# Tuning a nanobody against an Actinomyces excisionase

The target is an excisionase from Actinomyces, or possibly one domain of it. Excisionases are small DNA-binding proteins that help integrated genetic elements leave a chromosome.

Target sequence: MSTTFLTIADVAERLQLSAQGVRSLILSGDLPAIQVGARHLWRVPEDAFDAYVERQLASTREMVAAGRGEG

Starting nanobody (VHH) sequence: EVQLVESGGGLVQAGGSLRLSCAASGFTVSRRNMYWYRQAPGKEREWVAAIFRYSGPAYADSVKGRFTISRDNSKNTVYLQMNSLKPEDTAVYYCNVNLQDASDTWTEYWGQGTQVTVSS

Computed backbone of the complex, before any changes:
């Protein structure tokens, strides 16, 4: 199985975030990524990005089901 | 104080195995994306493996099927199991994490490295 990698710009477009917002997700550990090349450019595995989106959707559903209890 | 201390390197014949350890202090390894890199003489440091907070691990193509990254959260330690070693795997191996300080600046942390030498 080959893994397709997304750039920071690709992820930013998909999530409607700034490039800096995407970098913060990577560095906080929320979004998996590796650094490649001499310039150490971030690359996000596409399957890990899809899993990230699934986790965010699941978290939102649980928050809604719990009634957003603490406001 | 944040520290990463690699150990487990050494001299091994081609086809052999080694397990590297990266003992971490000052942060919790299970809450971060953690990385192994290596640097051979005269070459740039290159990524080898990653273990992610929320996903399964990833590997450079050159090591897939031979290397396994793992962690032991009770020991706050990340491992790199290296099997079927080749002379091309000879390098200093480093573990790495990025952490945010109080000024919202992200800082790269690196261990001192551990030498792996694979003889033919």
């Amino acid at each position: 199985m080959s893994t397709t990698f997304l750039t920071i710009a690709d992820v930013a477009e998909r999530l409607q975030l700034s490039a800096q917002g995407v970098r913060s997700l990577i560095l906080s550990g929320d979004l998996p990524a590796i650094q490649v090349g001499a310039r150490h450019l971030w690359r996000v595995p596409e399957d890990a990005f899809d899993a990230y989106v699934e986790r965010q959707l699941a978290s939102t559903r649980e928050m809604v089901a719990a009634g957003r209890g603490e406001g | 104080e944040v520290q990463l201390v690699e150990s487990g390197g050494g001299l091994v014949q081609a086809g052999g195995s080694l397990r590297l350890s990266c003992a971490a202090s000052g942060f919790t390894v299970s809450r971060r994306n953690m990385y192994w890199y290596r640097q051979a003489p005269g070459k740039e440091r290159e990524w080898v493996a990653a273990i992610f907070r929320y996903s399964g691990p990833a590997y450079a193509d050159s090591v897939k099927g031979r290397f396994t990254i793992s962690r032991d959260n009770s020991k706050n330690t990340v491992y790199l199991q290296m099997n079927s070693l080749k002379p091309e795997d000879t390098a200093v191996y480093y573990c790495n994490v990025n952490l945010q300080d109080a000024s919202d600046t992200w800082t790269e942390y690196w261990g001192q490295g551990t030498q792996v030498t694979v003889s033919s």

The site runs from a target helix bearing Ser24, Ile26, Leu27 and Ser28, through a loop spanning Gly29 to Ala33, to strands bearing Ile34 and Trp42. Numbering is sequential along each chain, without an antibody scheme. Every structure and binding verdict here is computed, not measured.

Each variant mutates the working design, meaning the best nanobody so far, in its binding loops: CDR1, CDR2 and CDR3.

## Asparagine 33 to leucine, tyrosine 54 to asparagine

Problem: What is the verdict on Leu33 in CDR1 with Asn54 in CDR2?

Solution: Predicted to be detrimental. The binder's Asn33 hydrogen bonds to the backbone of target Ile26 and Leu31, while its Tyr54 rests against target Asp30 and Arg55. The variant has no reliable docked structure. Leucine's side chain cannot hydrogen bond, a plausible cause, though either mutation could be responsible. The starting design stays.

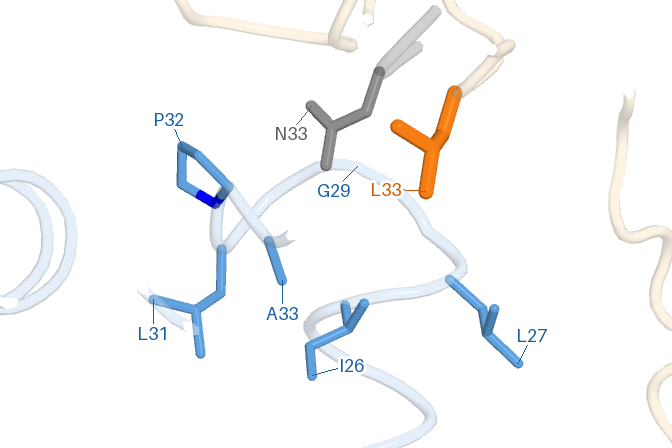
Asparagine 33 to leucine, with the old side chain gray, the new one orange and target residues, including Ile26 and Leu31, blue. In every panel, a dashed line is a polar contact in that particular model; the text goes by what most predictions agree on, which may be fewer bonds.

## Arginine 31 to valine, serine 55 to proline

Problem: In what direction, if any, would Val31 in CDR1 and Pro55 in CDR2 move binding?

Solution: Upward, in the prediction. Val31 only grazes the target, much as arginine does, and position 55 trades contact with target Pro32 for Ala48. Elsewhere, binder Arg32 gains a hydrogen bond to the target's Leu27 backbone and binder Gln100 to its Ser24, while some packing on target Gly29 and Asp30 disappears. The benefit may therefore be indirect. Both mutations are kept.

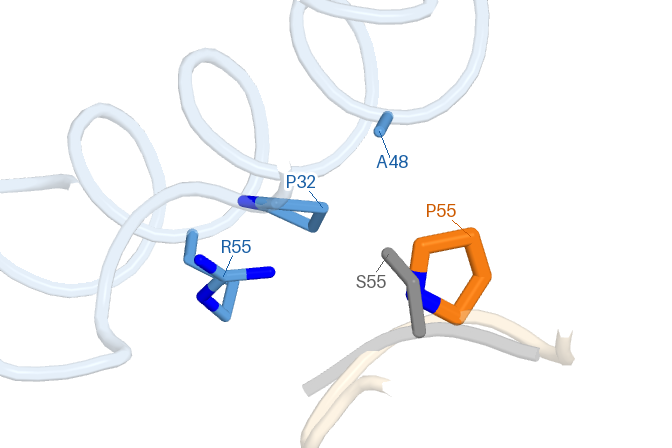
Serine 55 to proline, beside target Pro32, Ala48 and Arg55.

## Asparagine 33 to valine, alanine 102 to serine

Problem: With Val33 in CDR1 and Ser102 in CDR3, does the binder hold on any differently?

Solution: Yes, it is predicted to lose much of its hold, and no dependable binding position emerges. Binder Ala102 has no stable contact, so the likelier cause is the loss of Asn33's hydrogen bonds to the target backbone. Neither mutation is kept.

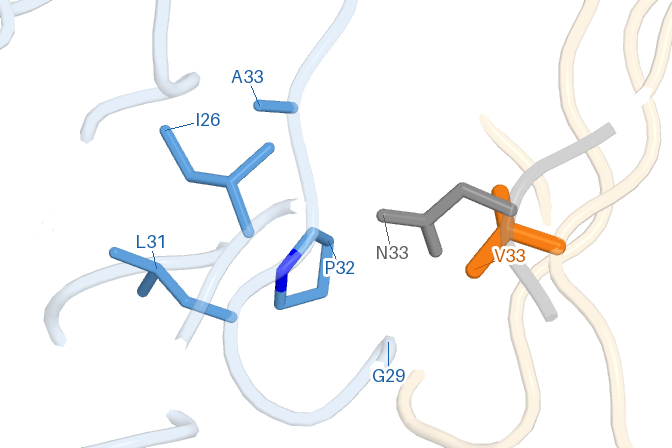
Asparagine 33 to valine, near target Ile26, Gly29 and Leu31.

## Phenylalanine 52 to tyrosine, arginine 53 to tryptophan

Problem: What is the verdict on Tyr52 with Trp53 in CDR2?

Solution: Strongly detrimental, as modelled. Binder Phe52 lies against target Pro32 and Ala33, while Arg53 skims target Gly29. The variant cannot be placed with confidence, leaving open whether the added hydroxyl or the bulky tryptophan is at fault. Both are dropped.

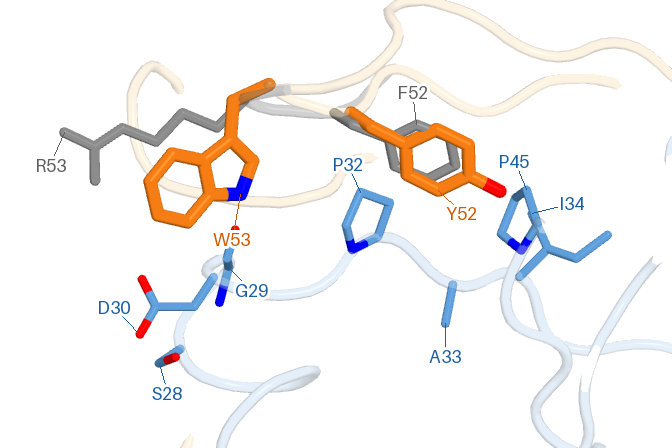
Phenylalanine 52 to tyrosine and arginine 53 to tryptophan, overlaid on the earlier design's pose near target Gly29, Asp30, Pro32 and Ala33.

## Glutamine 100 to valine

Problem: Which way, if any, would Val100 in CDR3 move binding?

Solution: Sharply downward, by prediction. Gln100 hydrogen bonds to target Ser24 and leans on Ser24 and Leu27. Short, nonpolar valine probably cannot replace that reach and bonding, and the variant finds no convincing fit. Gln100 stays.

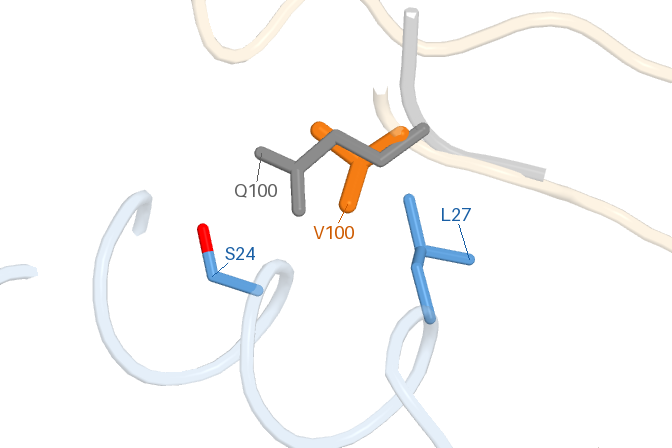
Glutamine 100 to valine, beside target Ser24 and Leu27.

## Glycine 56 to aspartate

Problem: If we swap Asp56 into CDR2, does the binder's hold change?

Solution: Yes, it is expected to hold on better. Neither glycine nor aspartate makes a lasting target contact here, although binder Tyr35 gains packing against target Trp42. Aspartate may restrict the loop's shape, but its own contacts do not explain the gain. Asp56 joins the working design.

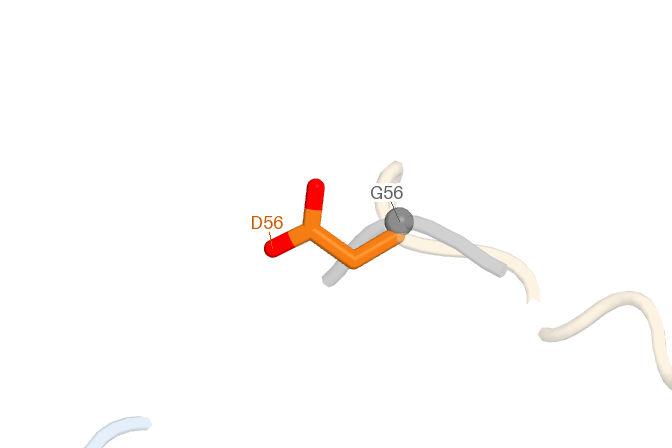
Glycine 56 to aspartate, with no target residue close enough to draw.

## Valine 31 to glutamine, arginine 32 to valine

Problem: What is the verdict on Gln31 with Val32 in CDR1?

Solution: Predicted to be very detrimental. Val31 is peripheral, but Arg32 hydrogen bonds to the backbone of target Leu27. Losing that bond may be why the variant lacks a trustworthy pose, though the mutations are not tested separately. Both are discarded.

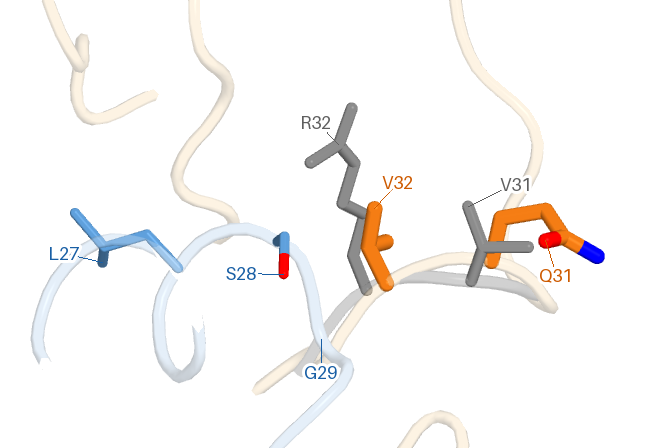
Valine 31 to glutamine and arginine 32 to valine, near target Leu27, Ser28 and Gly29.

## Asparagine 98 to tryptophan

Problem: In what direction, if any, would Trp98 in CDR3 move binding?

Solution: Far downward, as computed. Asn98 only brushes target Leu27, Gln35 and Trp42. A large ring could in principle reach those side chains, yet no reliable complex forms, suggesting that this version of the binder cannot accommodate it. Asn98 stays.

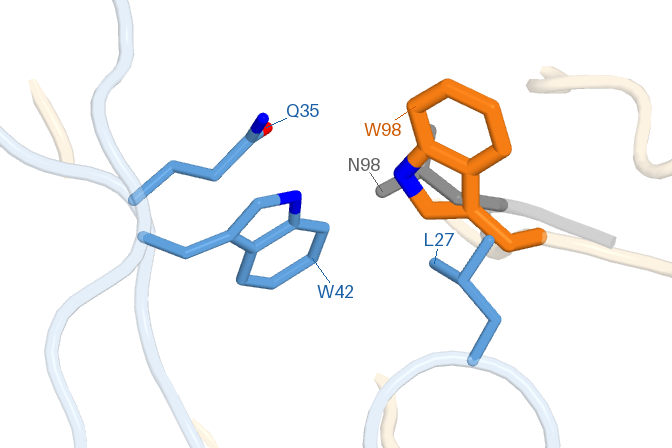
Asparagine 98 to tryptophan, facing target Leu27, Gln35 and Trp42.

## Asparagine 33 to serine, tyrosine 54 to glutamate

Problem: Does the binder hold on differently with Ser33 and Glu54?

Solution: Yes, its predicted hold is much weaker, and its placement becomes uncertain. Serine may be too short to reproduce asparagine's bonds to the target backbone. Glutamate replaces a ring lying on target Asp30 and Arg55 with a charge that Asp30 could repel. Either might matter, and neither is kept.

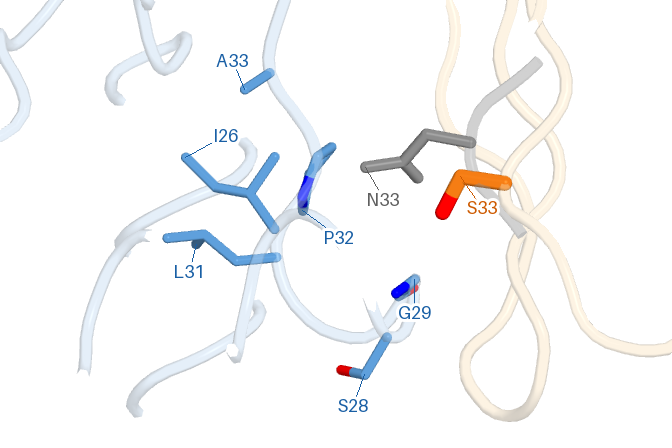
Asparagine 33 to serine, near target Ile26, Gly29 and Leu31.

## Valine 31 to arginine, asparagine 98 to phenylalanine

Problem: What is the verdict on Arg31 with Phe98?

Solution: Strongly detrimental in the prediction, with no credible docking. Both outgoing residues touch the target only lightly, so lost contacts explain little. As with tryptophan, a ring at 98 may fit this design poorly, but Arg31 could contribute. The working design is unchanged.

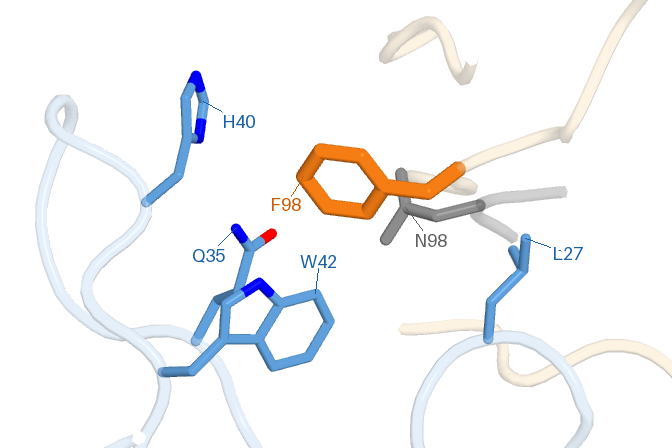
Asparagine 98 to phenylalanine, near target Leu27, Gln35, His40 and Trp42.

## Valine 31 to arginine, proline 55 to serine

Problem: Which way, if any, would restoring Arg31 and Ser55 move binding?

Solution: Downward, as modelled. Arg31 skims target Ser28 and Gly29 just as valine does, Ser55 regains target Pro32, and binder Arg53 settles against Gly29. These contacts do not explain the decline, but it agrees with the earlier gain from the opposite swap. Val31 and Pro55 stay.

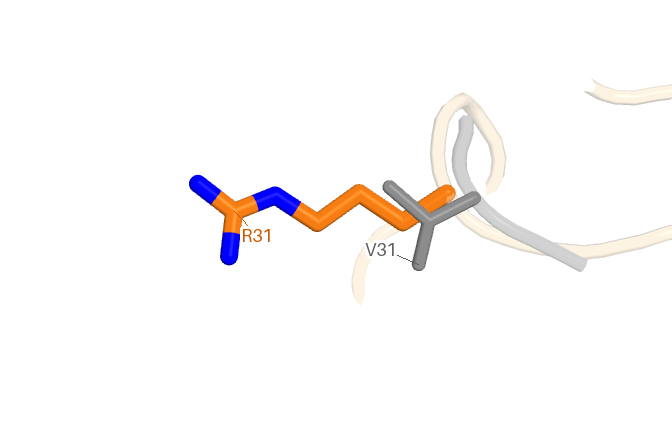
Valine 31 to arginine, with no target residue near enough to show.

## Phenylalanine 52 to tyrosine

Problem: With Tyr52 alone, does the binder hold on any differently?

Solution: Yes, it is predicted to lose much of its grip, and has no dependable pose. Tyrosine adds only a hydroxyl to the ring that covers target Pro32 and Ala33. That nonpolar patch may offer the group neither room nor a hydrogen bond partner. Phe52 stays.

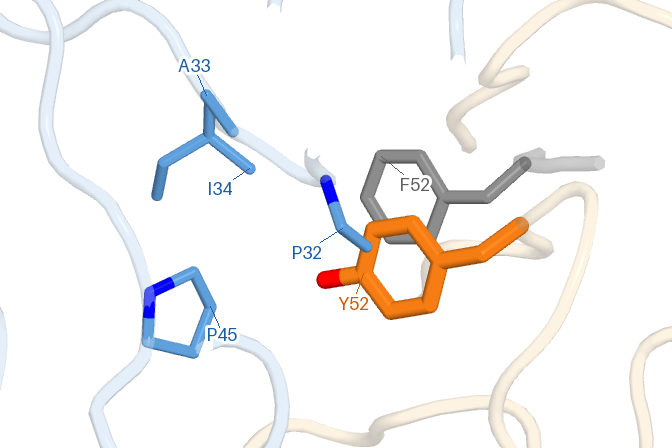
Phenylalanine 52 to tyrosine, beside target Pro32, Ala33, Ile34 and Pro45.

## Alanine 58 to leucine

Problem: What is the verdict on Leu58 in CDR2?

Solution: Predicted to be beneficial. Alanine hardly reaches target Ile34, whereas leucine nestles against both Ile34 and Phe5, probably burying more hydrophobic surface. Binder Pro55 also picks up target Ala48, while binder Tyr35 loses target Trp42. Leu58 is carried forward.

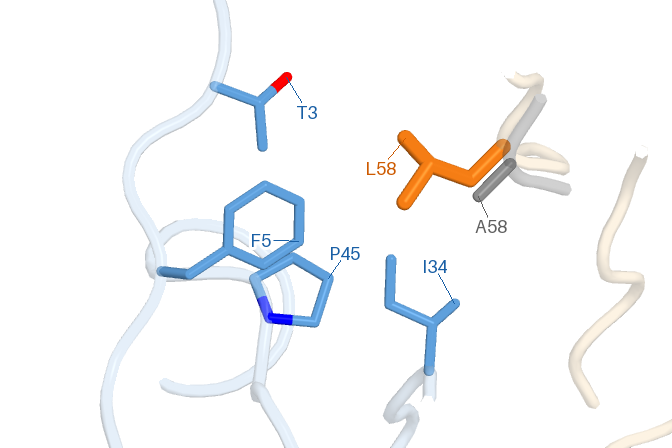
Alanine 58 to leucine, near target Thr3, Phe5, Ile34 and Pro45.

## Tyrosine 54 to asparagine, asparagine 98 to tryptophan

Problem: In what direction, if any, would Asn54 with Trp98 move binding?

Solution: Steeply downward, by prediction. Trp98 does pack against target Leu27 and Trp42, but Asn54 only grazes target Arg55, where tyrosine rests. The binder shifts, losing the hydrogen bonds from its Arg32 to target Leu27 and from its Asn33 to target Leu31. Those losses may outweigh the new packing. Neither mutation is kept.

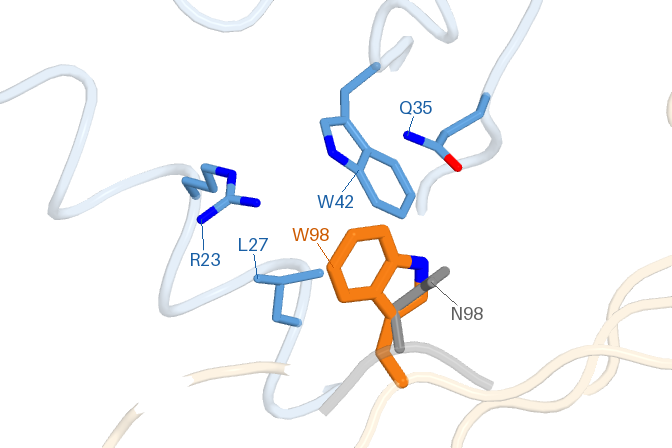
Asparagine 98 to tryptophan, near target Arg23, Leu27, Gln35 and Trp42.

## Proline 55 to asparagine, leucine 58 to tyrosine

Problem: If we swap in Asn55 and Tyr58, does the hold change?

Solution: Yes, the modelled hold is far weaker. Asn55 retains proline's contacts with target Pro32 and Ala48. Tyr58 keeps target Phe5 but exchanges Ile34 for Thr3, and binder Gln100 comes off target Leu27. Despite some packing gained elsewhere, the larger, more polar tyrosine may suit this patch poorly, though its effect is not isolated. Both mutations are dropped.

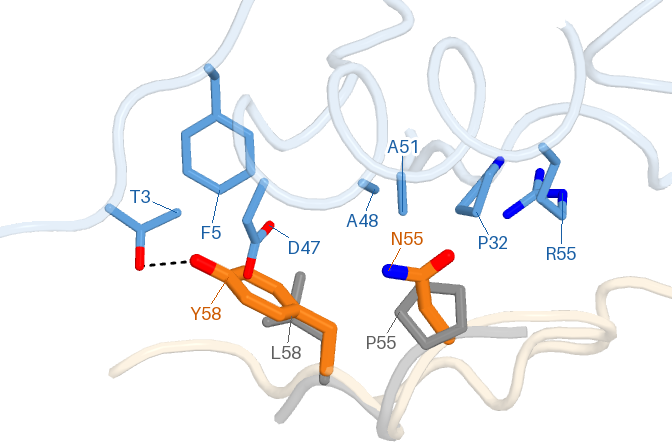
Proline 55 to asparagine and leucine 58 to tyrosine, with target residues including Thr3, Phe5, Pro32 and Ala48.

## Tyrosine 35 to asparagine

Problem: What is the verdict on Asn35 in CDR1?

Solution: Highly detrimental, as computed. Tyr35 hydrogen bonds to the backbone of target Ala33 and lies across Ala33 and Ile34. Asparagine is probably too short for either job, and the variant has no reliable placement. Tyr35 stays.

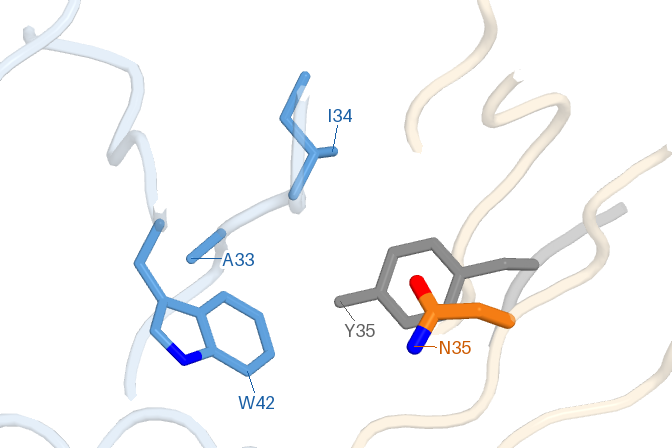
Tyrosine 35 to asparagine, beside target Ala33, Ile34 and Trp42.

## Proline 55 to glycine, asparagine 98 to tryptophan

Problem: Which way, if any, would Gly55 with Trp98 move binding?

Solution: Upward, in the prediction. Trp98 turns a glancing contact into packing against target Leu27 and Trp42, while Gly55 gives up target Pro32 and Ala48. Binder Tyr35 regains Trp42, and binder Asn33 and Arg53 close onto target Gly29, although the hydrogen bonds from binder Arg32 and Gln100 disappear.

Because the earlier Trp98 variants fare badly, context appears to matter. Flexible glycine may let the binder seat the large ring while preserving Asn33's bonds. Both mutations enter the working design.

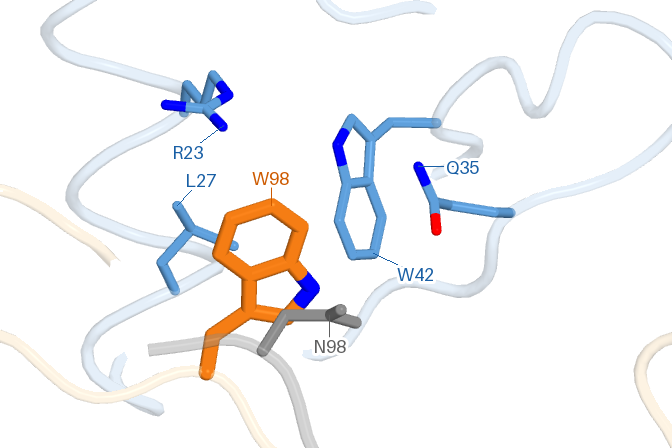
Asparagine 98 to tryptophan, with target Arg23, Leu27, Gln35 and Trp42.

## Phenylalanine 52 to tryptophan

Problem: Does the binder hold on differently with Trp52?

Solution: Yes, it is expected to lose hold. Tryptophan keeps target Pro32 and Ala33 and adds Ile34, but binder Tyr35 loses its contact with target Trp42. The larger ring may disturb neighboring packing. Phe52 stays.

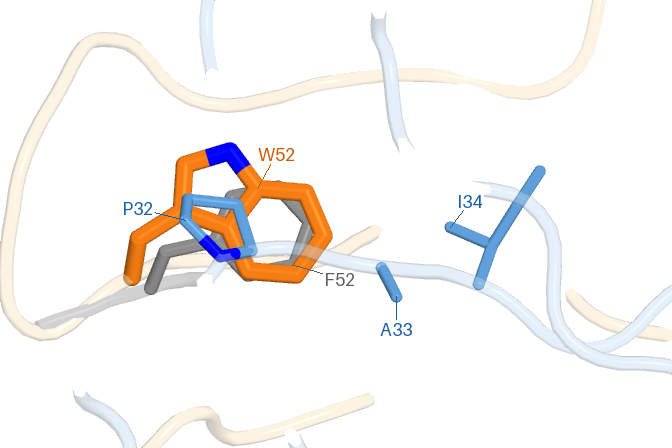
Phenylalanine 52 to tryptophan, against target Pro32, Ala33 and Ile34.

## Valine 31 to glycine

Problem: What is the verdict on Gly31?

Solution: Predicted to be strongly detrimental. Valine merely brushes target Ser28 and Gly29, and glycine makes no lasting contact, yet the effects spread. Binder Asn33 loses its bond to target Leu31, and binder Tyr35 and Tyr54 come off target Ile34 and Asp30, respectively. Glycine may make CDR1 too flexible. Val31 stays.

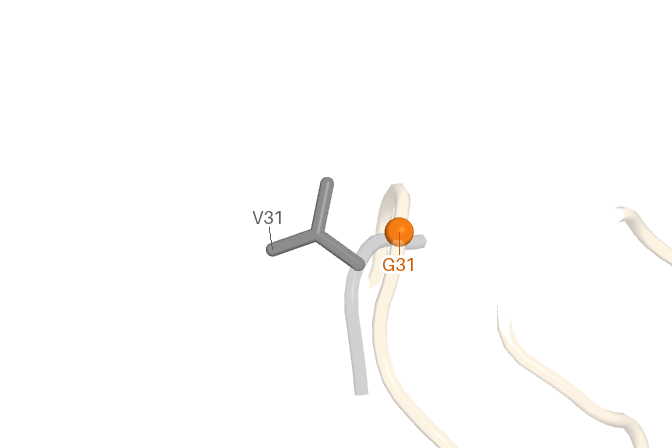
Valine 31 to glycine, with no target residue within drawing range.

## The final design

The best design is the variant that introduces Gly55 and Trp98, and it also carries Val31, Asp56 and Leu58. Its predicted binding is far better than the starting design's, and its interface is modelled with confidence.

Final sequence: EVQLVESGGGLVQAGGSLRLSCAASGFTVSVRNMYWYRQAPGKEREWVAAIFRYGDPLYADSVKGRFTISRDNSKNTVYLQMNSLKPEDTAVYYCNVWLQDASDTWTEYWGQGTQVTVSS

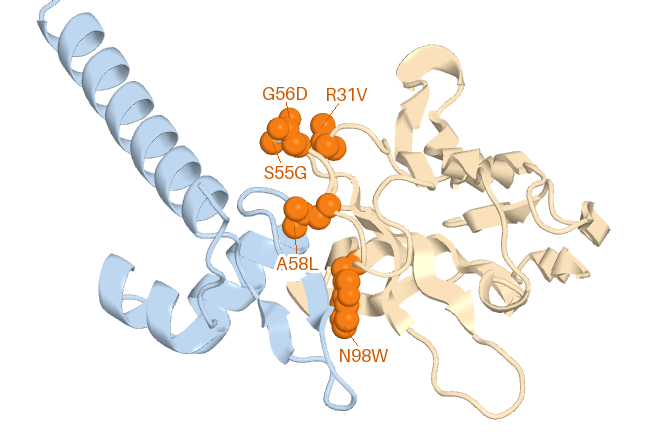
The final complex, with the target pale blue, the binder pale orange and side chains that differ from the start as orange spheres.

## What this target wants from a binder

The predictions favor a binder that hydrogen bonds to the target's exposed backbone, using asparagine at 33 for target Ile26 and Leu31 and tyrosine at 35 for target Ala33. Beside these they favor phenylalanine at 52, over target Pro32 and Ala33. Binder Arg53 forms a salt bridge with target Asp30, and binder Tyr54 covers Asp30 and Arg55, though neither is tested alone.

Hydrophobic side chains flank this core. Binder Leu58 meets target Phe5, framework Trp47 meets target Ile34, and binder Trp106 meets target Leu27. Tryptophan at 98 spans target Leu27 and Trp42, but is favored only alongside glycine at 55. Valine at 31 and aspartate at 56 are preferred despite little contact, perhaps because they shape the loops.

The predictions disfavor variants that replace Asn33, shorten Tyr35 or Tyr54, add a hydroxyl or a larger ring at 52, or put glycine at 31. Extra packing appears to help only when the hydrogen bonds from Asn33 and Tyr35 survive.